A binder for this cupin from Pseudomonadota faced a chemically mixed site, where aromatic and aliphatic side chains on β-strands lie among polar loops and charges of both signs. The problem was to cover the nonpolar surface while satisfying the polar groups around it. All structures and binding effects described here were computed, and none was measured.

Target sequence: MAQPKARPVDALLRRSDIDGLEPVRHVHQHNANAIRLTRSLSNLTGLETLGVHLVTLTQGHFSTEYHRHHEDEEFIYILSGCGLARIGEHQHDVAPGDFMGFNTRSEAHSLYNPNPEDLIYLMGGTRCAIDICDYPDLDLRQFRVHGDRTAVQRKYLTGANPLTDRADPIPEFEQKPNE

Starting nanobody: EVQLQASGGGLVQAGGSLRLSCAASGRIPWSSLMAWFRQAPGKEREFVTAIFWGFGVTSYTDSVKGRFTISRDNAKNTVYLEMNSLKPEDTAVYYCATGRLSDSPDPSNPDNYDYWGQGTQVTVSS

Predicted complex (target, then binder):
């Protein structure tokens, strides 16, 4: 399958241009309370391997269902408002200027706005052709293959490790004691 | 399936205090919403307060703010309602309930709760 070629686009989006965009309302397919108002910056500037979005969460909404990726990396940078981040077994208050980065071994995560002020953040991540996204609270594994998404409950998978909040340990690195 | 057991009700004089407990039959999932509702004779069930189990975020109906406090004990899978400065209008059967926050943003809507306790009577004498 041929990849789409980048079209000539301006590399610069001015704040006034961004402010003039109508946000797209997305409801997460696995969490009816995960509702994002999204402005895609990456699509307008022709980025192919990175997705970058300006996101608004209104009061009472999650960014996503609690999840982790096996291949895609993600980041979130808080621009305004305050919220609560769940990262593995811990919660964190987040505020403007805070940054969260999630690599392929990072704990599952989600962001929640309990406050009446909007929570506004820049988020981005890789757009791997193939990715696996685990939803530990739902015991659900989702496969994305060239844009197609399918999901299956863990109980119907054979030979797989249990779905967890984190990647498995890498034991071979534990065999070299410090001197 | 979760079973909820509410307890701690009783008769108190106006201005008094009570502490209600709601014990769950098993581990409460992190993304659970736990709530107290109440129903006075001849009235519809009304929202009192809720707590998001994982984050501990609370909400209260206006008439109880400053007087009631919801809290949780993760180890005991139990939610508490501390009721202070009780008034005769607080007289009702108090029900605890649980549902998933991911299914609804409105903690005050009773239709968003999947499991309900039996209730415990609170009576406040004038």
């Amino acid at each position: 399958m041929a990849q789409p070629k980048a079209r000539p686009v301006d590399a610069l989006l001015r704040r006034s241009d961004i402010d003039g965009l109508e946000p797209v309302r997305h409801v997460h397919q696995h969490n009816a309370n995960a509702i994002r108002l999204t402005r895609s910056l990456s699509n307008l500037t022709g980025l192919e391997t990175l997705g970058v979005h300006l996101v608004t969460l209104t009061q009472g909404h999650f960014s996503t269902e609690y999840h982790r990726h096996h291949e895609d990396e993600e980041f979130i940078y808080i621009l305004s408002g305050c919220g609560l981040a769940r990262i593995g077994e811990h919660q964190h208050d987040v505020a403007p200027g805070d940054f969260m980065g999630f690599n392929t071994r990072s704990e599952a995560h989600s962001l929640y706005n309990p406050n009446p002020e909007d929570l506004i953040y820049l988020m981005g991540g890789t757009r791997c052709a193939i990715d696996i996204c685990d939803y530990p609270d739902l015991d659900l594994r989702q496969f994305r293959v060239h844009g197609d998404r399918t999901a299956v409950q863990r109980k119907y998978l054979t030979g797989a490790n249990p779905l967890t909040d984190r990647a498995d340990p890498i034991p071979e690195f534990e065999q070299k004691p410090n001197e | 399936e979760v079973q909820l057991q509410a307890s701690g009700g009783g008769l108190v004089q106006a201005g008094g205090s009570l502490r209600l407990s709601c014990a769950a039959s098993g581990r409460i999932p992190w993304s659970s919403l736990m709530a107290w509702f109440r129903q006075a004779p001849g009235k519809e069930r009304e929202f009192v307060t809720a707590i998001f189990w994982g984050f501990g975020v609370t909400s209260y109906t206006d008439s109880v703010k400053g007087r009631f406090t919801i809290s949780r004990d993760n180890a005991k899978n139990t939610v508490y309602l501390e009721m202070n400065s009780l008034k005769p209008e607080d007289t009702a059967v108090y029900y605890c309930a649980t549902g998933r926050l991911s299914d609804s943003p409105d903690p005050s809507n009773p239709d968003n709760y999947d499991y309900w306790g039996q209730g415990t009577q609170v009576t406040v004498s004038s």

Residues are numbered sequentially along each chain, without an antibody numbering scheme. In the starting model, the binder's CDR1 rested Trp30 against target Arg86. In CDR2, Phe52 met target Phe62 and Tyr112, Phe55 lay across target Leu84, Ala85, Arg86, Gln91 and Tyr112, and Val57 touched target Pro114. In CDR3, Arg100 formed a salt bridge with target Glu65, Leu101 met target Phe62 and Tyr112, and Ser102 made backbone hydrogen bonds with target Ala32 and Asn33. Each candidate was made from the running best, initially this design, and every mutation was in the binder.

## Candidate 1: Ser108→Arg

Ser108→Arg was predicted to improve binding. This CDR3 position had no persistent contact with the target as either serine or arginine, so the contacts did not explain the gain. The mutation was carried forward in the new running best.

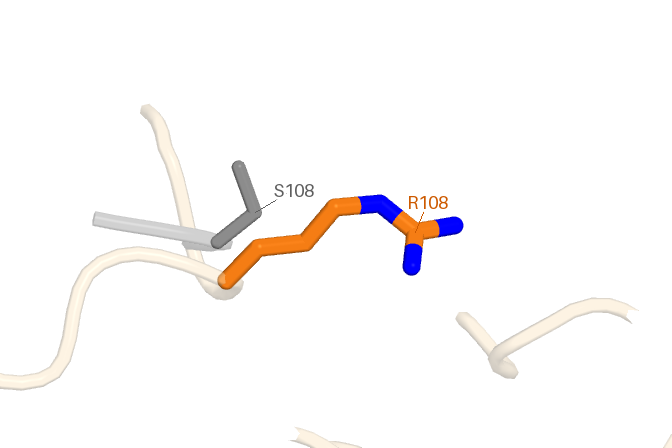
Ser108→Arg, with no target residue near enough to draw; close-ups show the old side chain in gray, the new one in orange and target residues in blue. In every panel, a dashed line is a polar contact in that particular model; the text counts only contacts that most of the models share.

## Candidate 2: Phe55→Leu

Owing to Phe55→Leu, the modelled complex weakened greatly. The CDR2 phenylalanine had covered the target's strand surface from Leu84 to Arg86, along with Gln91 and Tyr112, and its backbone had hydrogen-bonded to Gln91. The variant could not be placed reliably on the target. Leucine is also hydrophobic, but probably lacked the broad, flat face needed to span this patch. Phe55 was retained.

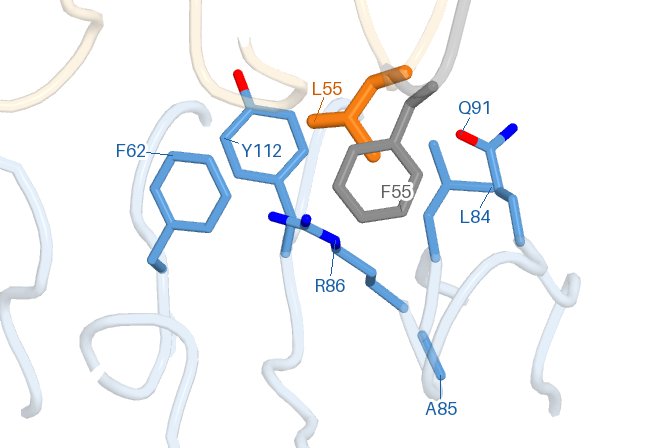
Phe55→Leu beside target Phe62, Leu84, Ala85, Arg86, Gln91 and Tyr112.

## Candidate 3: Ser102→Pro

This candidate examined Ser102→Pro, which diminished predicted binding. Serine had lain against target Asn31 and paired its backbone with those of Ala32 and Asn33, whereas the proline variant had no dependable binding geometry. Proline lacks an amide hydrogen and restricts backbone angles, either of which could have disrupted that pairing. The mutation was dropped.

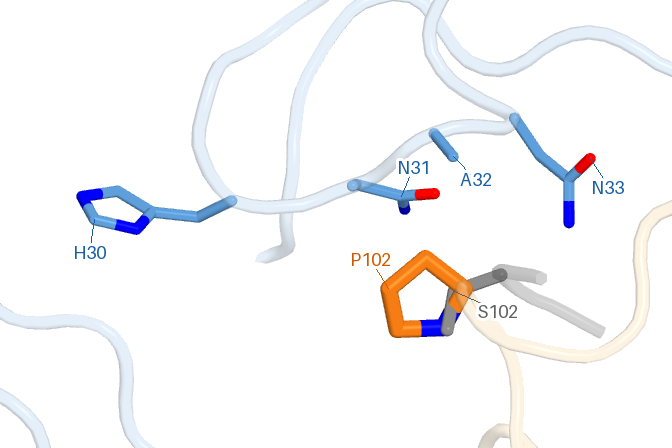
Ser102→Pro beside target His30, Asn31, Ala32 and Asn33.

## Candidate 4: Trp30→Leu and Ser102→Asp

Incorporating Trp30→Leu and Ser102→Asp sharply reduced predicted affinity. Trp30 had rested on target Arg86 and Ser102 on the target loop around Asn33, but the variant's position was too uncertain to assign new contacts. Losing an aromatic face beside arginine and adding a charge beside the loop were both plausible costs, and could not be separated. Neither mutation was kept.

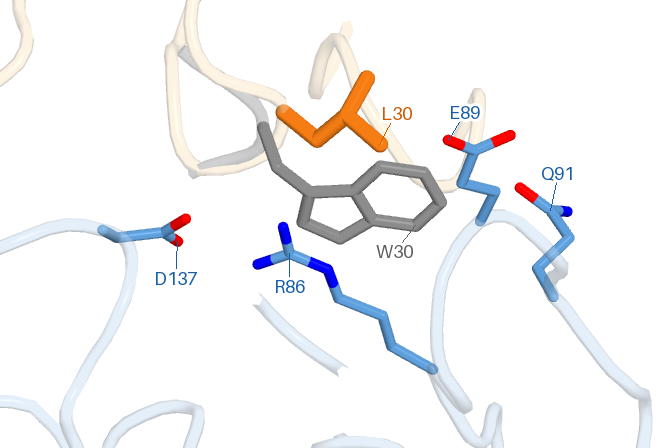
Trp30→Leu near target Arg86, Glu89, Gln91 and Asp137, with the variant superimposed on the earlier design's pose.

## Candidate 5: Phe52→Leu

The Phe52→Leu variant looked, by prediction, like a much better binder than the running best. Leucine in CDR2 contacted the same target rings, Phe62 and Tyr112, as phenylalanine had. Elsewhere, binder Arg27 gained packing and a salt bridge with target Asp137, although it also approached the like charge of target Arg86. Binder Phe55 lost its backbone hydrogen bond to target Gln91.

The smaller side chain may have let the binder settle differently against the rings, bringing CDR1 within reach of Asp137. This candidate became the running best, carrying Arg108 and Leu52.

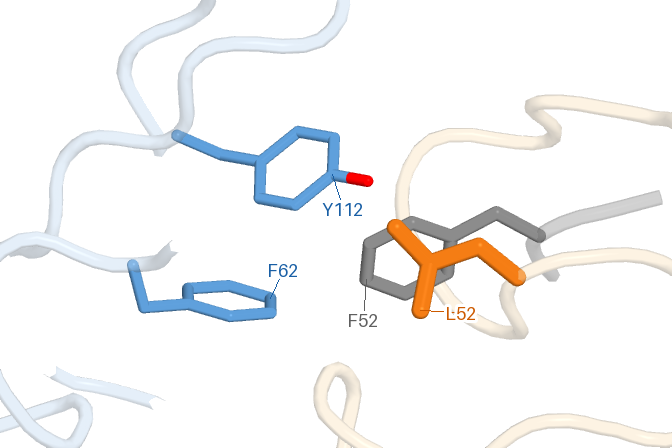
Phe52→Leu beside target Phe62 and Tyr112.

## Candidate 6: Phe55→Leu and Leu101→Ile

With Phe55→Leu and Leu101→Ile in place, the binder was predicted to underperform the running best by a wide margin. Phe55 had by now added target Phe62 to its patch, while Leu101 lay against target Asn33 and Phe62. No reliable arrangement emerged for the variant. Phe55→Leu had been very costly alone and could have accounted for this result, leaving the effect of isoleucine unresolved. Both mutations were discarded.

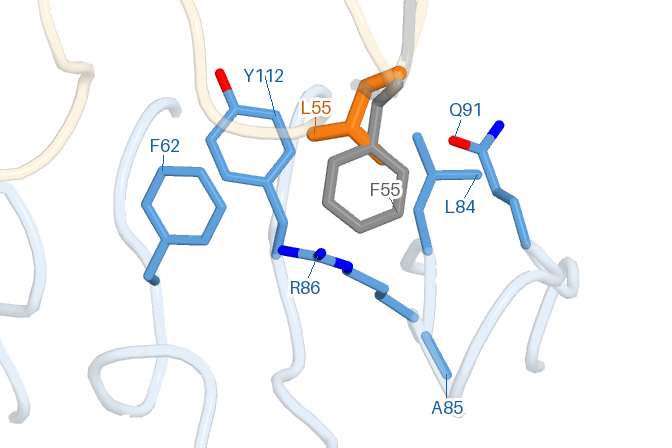
Phe55→Leu among target Phe62, Leu84, Ala85, Arg86, Gln91 and Tyr112.

## Candidate 7: Val57→Phe and Pro105→Val

Val57→Phe together with Pro105→Val greatly weakened predicted binding. Val57 had only grazed target Leu84, Tyr112 and Pro114, and Pro105 in CDR3 had rested on target His61. The variant's placement was uncertain. A large ring may have crowded the edge of the interface, or losing proline may have loosened CDR3, but neither change was tested alone. The running best was unchanged.

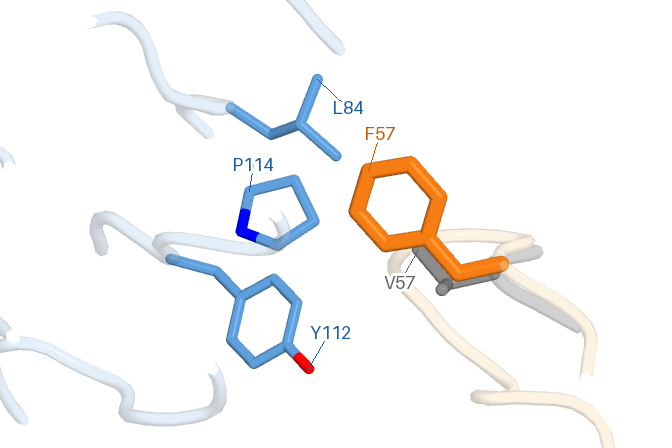
Val57→Phe near target Leu84, Tyr112 and Pro114, with the variant overlaid on the earlier design's pose.

## Candidate 8: Ser102→Arg

After Ser102→Arg, the modelled complex held together about as well as before. Arginine kept the backbone hydrogen bond that serine made to target Asn33 and added no contacts. An interaction made through the main chain could explain why so different a side chain was tolerated. The running best kept Ser102.

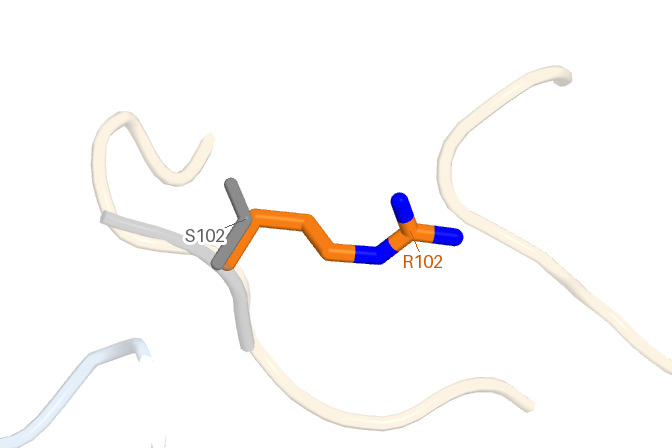
Ser102→Arg, with no target residue close enough to be shown.

## Candidate 9: Trp30→Asp

Here Trp30→Asp was examined, and it diminished computed binding. In the running best, tryptophan lay against target Arg86 and Glu89, with a backbone hydrogen bond to target Asp137. Aspartate kept that bond, contacted Phe62 and Arg86, and formed a salt bridge with Arg86, but also sat near the negative charge of Asp137. Binder Arg27 gained contact with target Pro136, while binder Pro105 left target His61.

The new salt bridge apparently did not make up for the like-charge approach and the loss of the broad indole ring. Trp30 was retained.

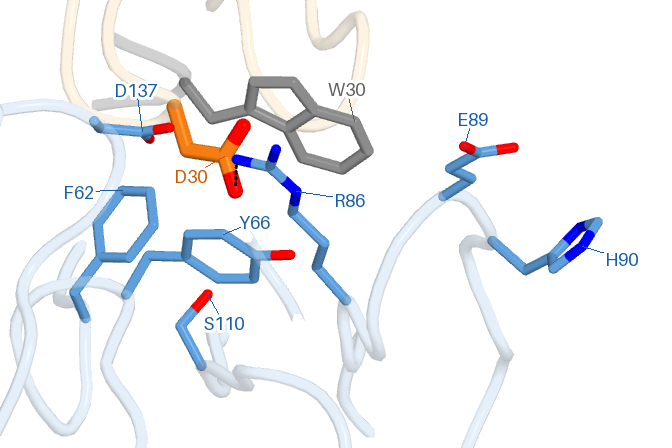
Trp30→Asp with nearby target residues including Phe62, Arg86, Glu89 and Asp137.

## Candidate 10: Leu52→Trp

Incorporating Leu52→Trp was expected to reduce affinity severely. Leucine had fitted against target Phe62 and Tyr112, whereas the tryptophan variant yielded no trustworthy pose. Since leucine had also outperformed phenylalanine, the space beside these rings seemed better suited to a compact aliphatic group than to another ring. Leu52 stayed.

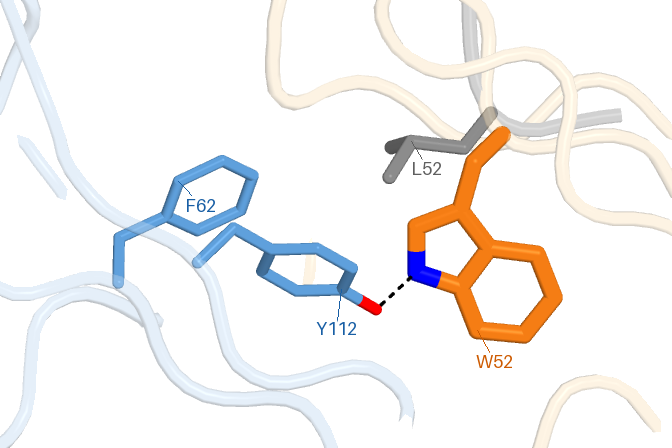
Leu52→Trp next to target Phe62 and Tyr112.

## Candidate 11: Ser102→Gly

The Ser102→Gly variant looked like neither a better nor a worse binder than the running best in the predictions. The backbone hydrogen bond to target Asn33 survived with no side chain at all. Together with the arginine and proline results, this suggested that the position served mainly through its backbone. Glycine was not adopted.

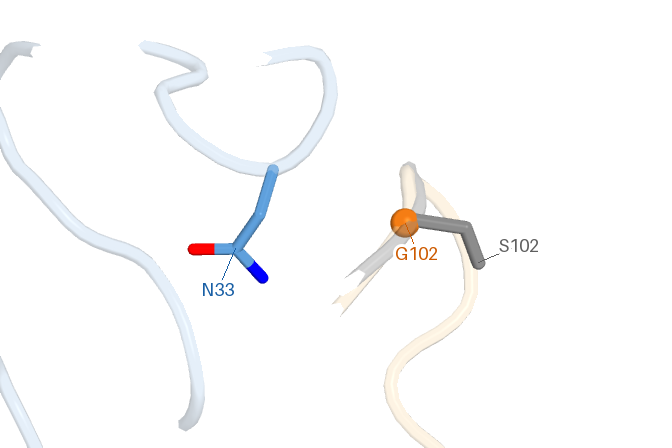
Ser102→Gly beside target Asn33.

## Candidate 12: Asp103→Lys

With Asp103→Lys in place, the binder fell far short of the running best in predicted binding. This CDR3 aspartate had brushed target Arg25, Ala32, Asn33, Ile35 and His61, while lysine brushed only Ala32. The binder shifted on the target, and its Arg27 moved away from both Asp137 and Arg86, losing the salt bridge to the former. A long, positive side chain may have been hard to accommodate near Arg25. The mutation was rejected.

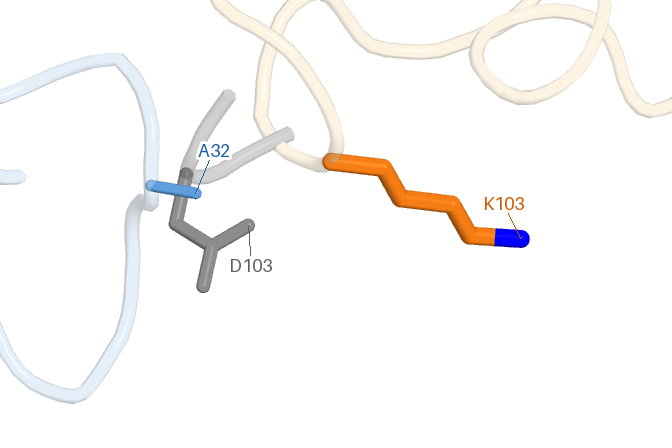
Asp103→Lys near target Ala32, with the old binder superimposed on the new pose.

## Candidate 13: Leu101→Met and Ser102→Ala

Leu101→Met combined with Ser102→Ala markedly weakened predicted binding. Methionine kept leucine's contact with target Asn33 but lost Phe62. Alanine only skimmed target Ala32 and Asn33, without serine's backbone hydrogen bond, and binder Arg27 and Pro29 no longer packed against target Asp137. Because position 102 had tolerated both glycine and arginine, methionine was the likelier cause, although it was not isolated. Neither mutation was carried forward.

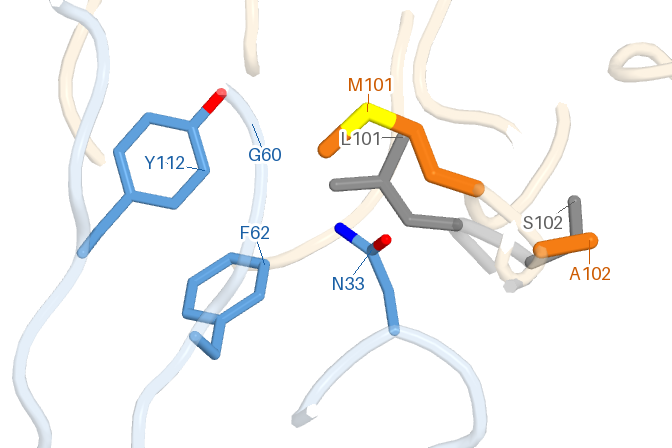
Leu101→Met and Ser102→Ala with target Asn33, Gly60, Phe62 and Tyr112.

## Candidate 14: Ser102→Arg and Asp103→Ala

Owing to Ser102→Arg and Asp103→Ala, the modelled complex strengthened. Arg102 preserved the backbone hydrogen bond to target Asn33. Ala103 lightly touched target Ala32, Asn33, Ile35 and His61, as aspartate had, but no longer reached Arg25.

Ser102→Arg alone had made little difference, which pointed to Asp103→Ala, at least in the presence of Arg102. No new contact explained the gain. Given the lysine result, a small, uncharged residue may have fitted this spot at less cost than either charged one. Both mutations entered the new running best.

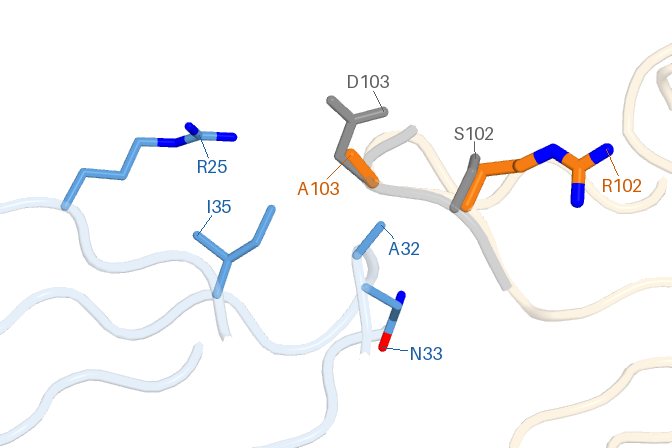
Ser102→Arg and Asp103→Ala with target Arg25, Ala32, Asn33 and Ile35.

## Candidate 15: Met34→Ile

This candidate tested Met34→Ile, which left predicted binding essentially unaffected. Neither side chain at this CDR1 position made lasting contact with the target. Binder Arg27 gained a salt bridge with target Asp165, but without a clear overall benefit, and Met34 was kept.

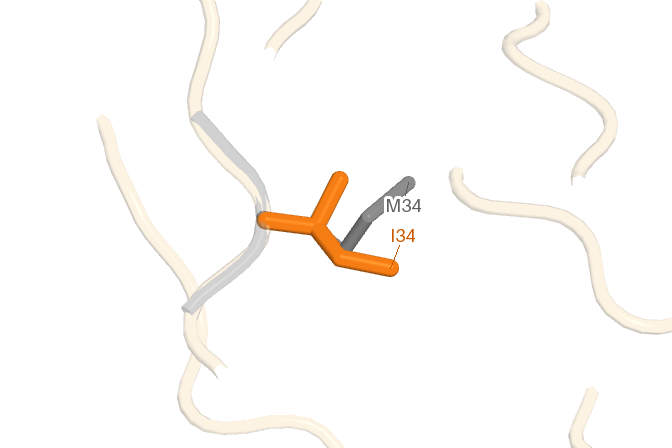
Met34→Ile, with no target residue within drawing range.

## Candidate 16: Ser31→Arg and Leu52→Tyr

Incorporating Ser31→Arg and Leu52→Tyr lowered predicted affinity drastically. Ser31 in CDR1 had lain against target Phe62, and Leu52 against Phe62 and Tyr112. The variant could not be positioned with confidence. Both mutations added bulk beside the same ring and may have crowded it. Tyrosine fitted the poorer showing of aromatics at position 52, but its effect could not be separated from that of arginine. Both were dropped.

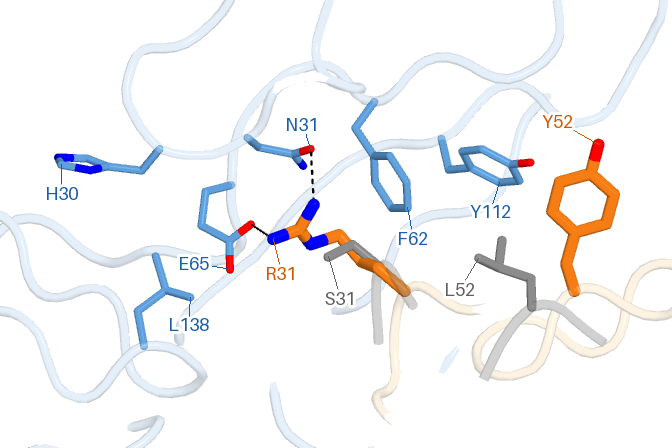
Ser31→Arg and Leu52→Tyr with target His30, Asn31, Phe62, Glu65, Tyr112 and Leu138.

## The overall best design

Candidate 14 was the overall best, carrying Phe52→Leu, Ser102→Arg, Asp103→Ala and Ser108→Arg. It was predicted to bind far better than the starting design, and its interface was modelled with confidence.

Final sequence: EVQLQASGGGLVQAGGSLRLSCAASGRIPWSSLMAWFRQAPGKEREFVTAILWGFGVTSYTDSVKGRFTISRDNAKNTVYLEMNSLKPEDTAVYYCATGRLRASPDPRNPDNYDYWGQGTQVTVSS

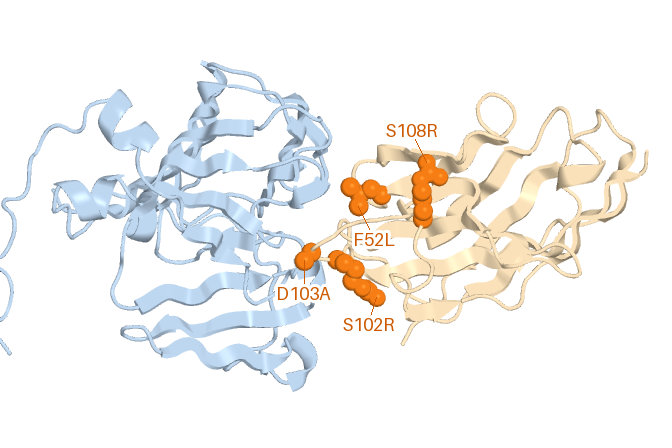
The whole final complex, with the target in pale blue, the binder in pale orange and the side chains that differ from the start as orange spheres.

## What the predictions favored

The predictions favored a close nonpolar fit around target Phe62 and Tyr112. This came from a compact leucine at binder position 52 and a broad phenylalanine at 55, which also covered target Leu84, Ala85, Arg86 and Gln91. Binder Ser31 and Leu101 flanked Phe62, while Val57 and Pro105 met target Pro114 and Gly60, respectively, although these four were changed only in pairs with other mutations.

Around this patch, the favored design placed Trp30 against target Arg86 and formed salt bridges from Arg27 to target Asp137 and from Arg100 to target Glu65. Position 102 appeared to need a backbone able to hydrogen-bond to target Asn33, with serine, glycine and arginine all tolerated. Small, neutral alanine was preferred at 103 alongside Arg102, and arginine at 108 helped without an evident contact.

The predictions argued against aromatic bulk at binder position 52, leucine in place of the ring at 55, aspartate at 30, proline at 102 and lysine at 103.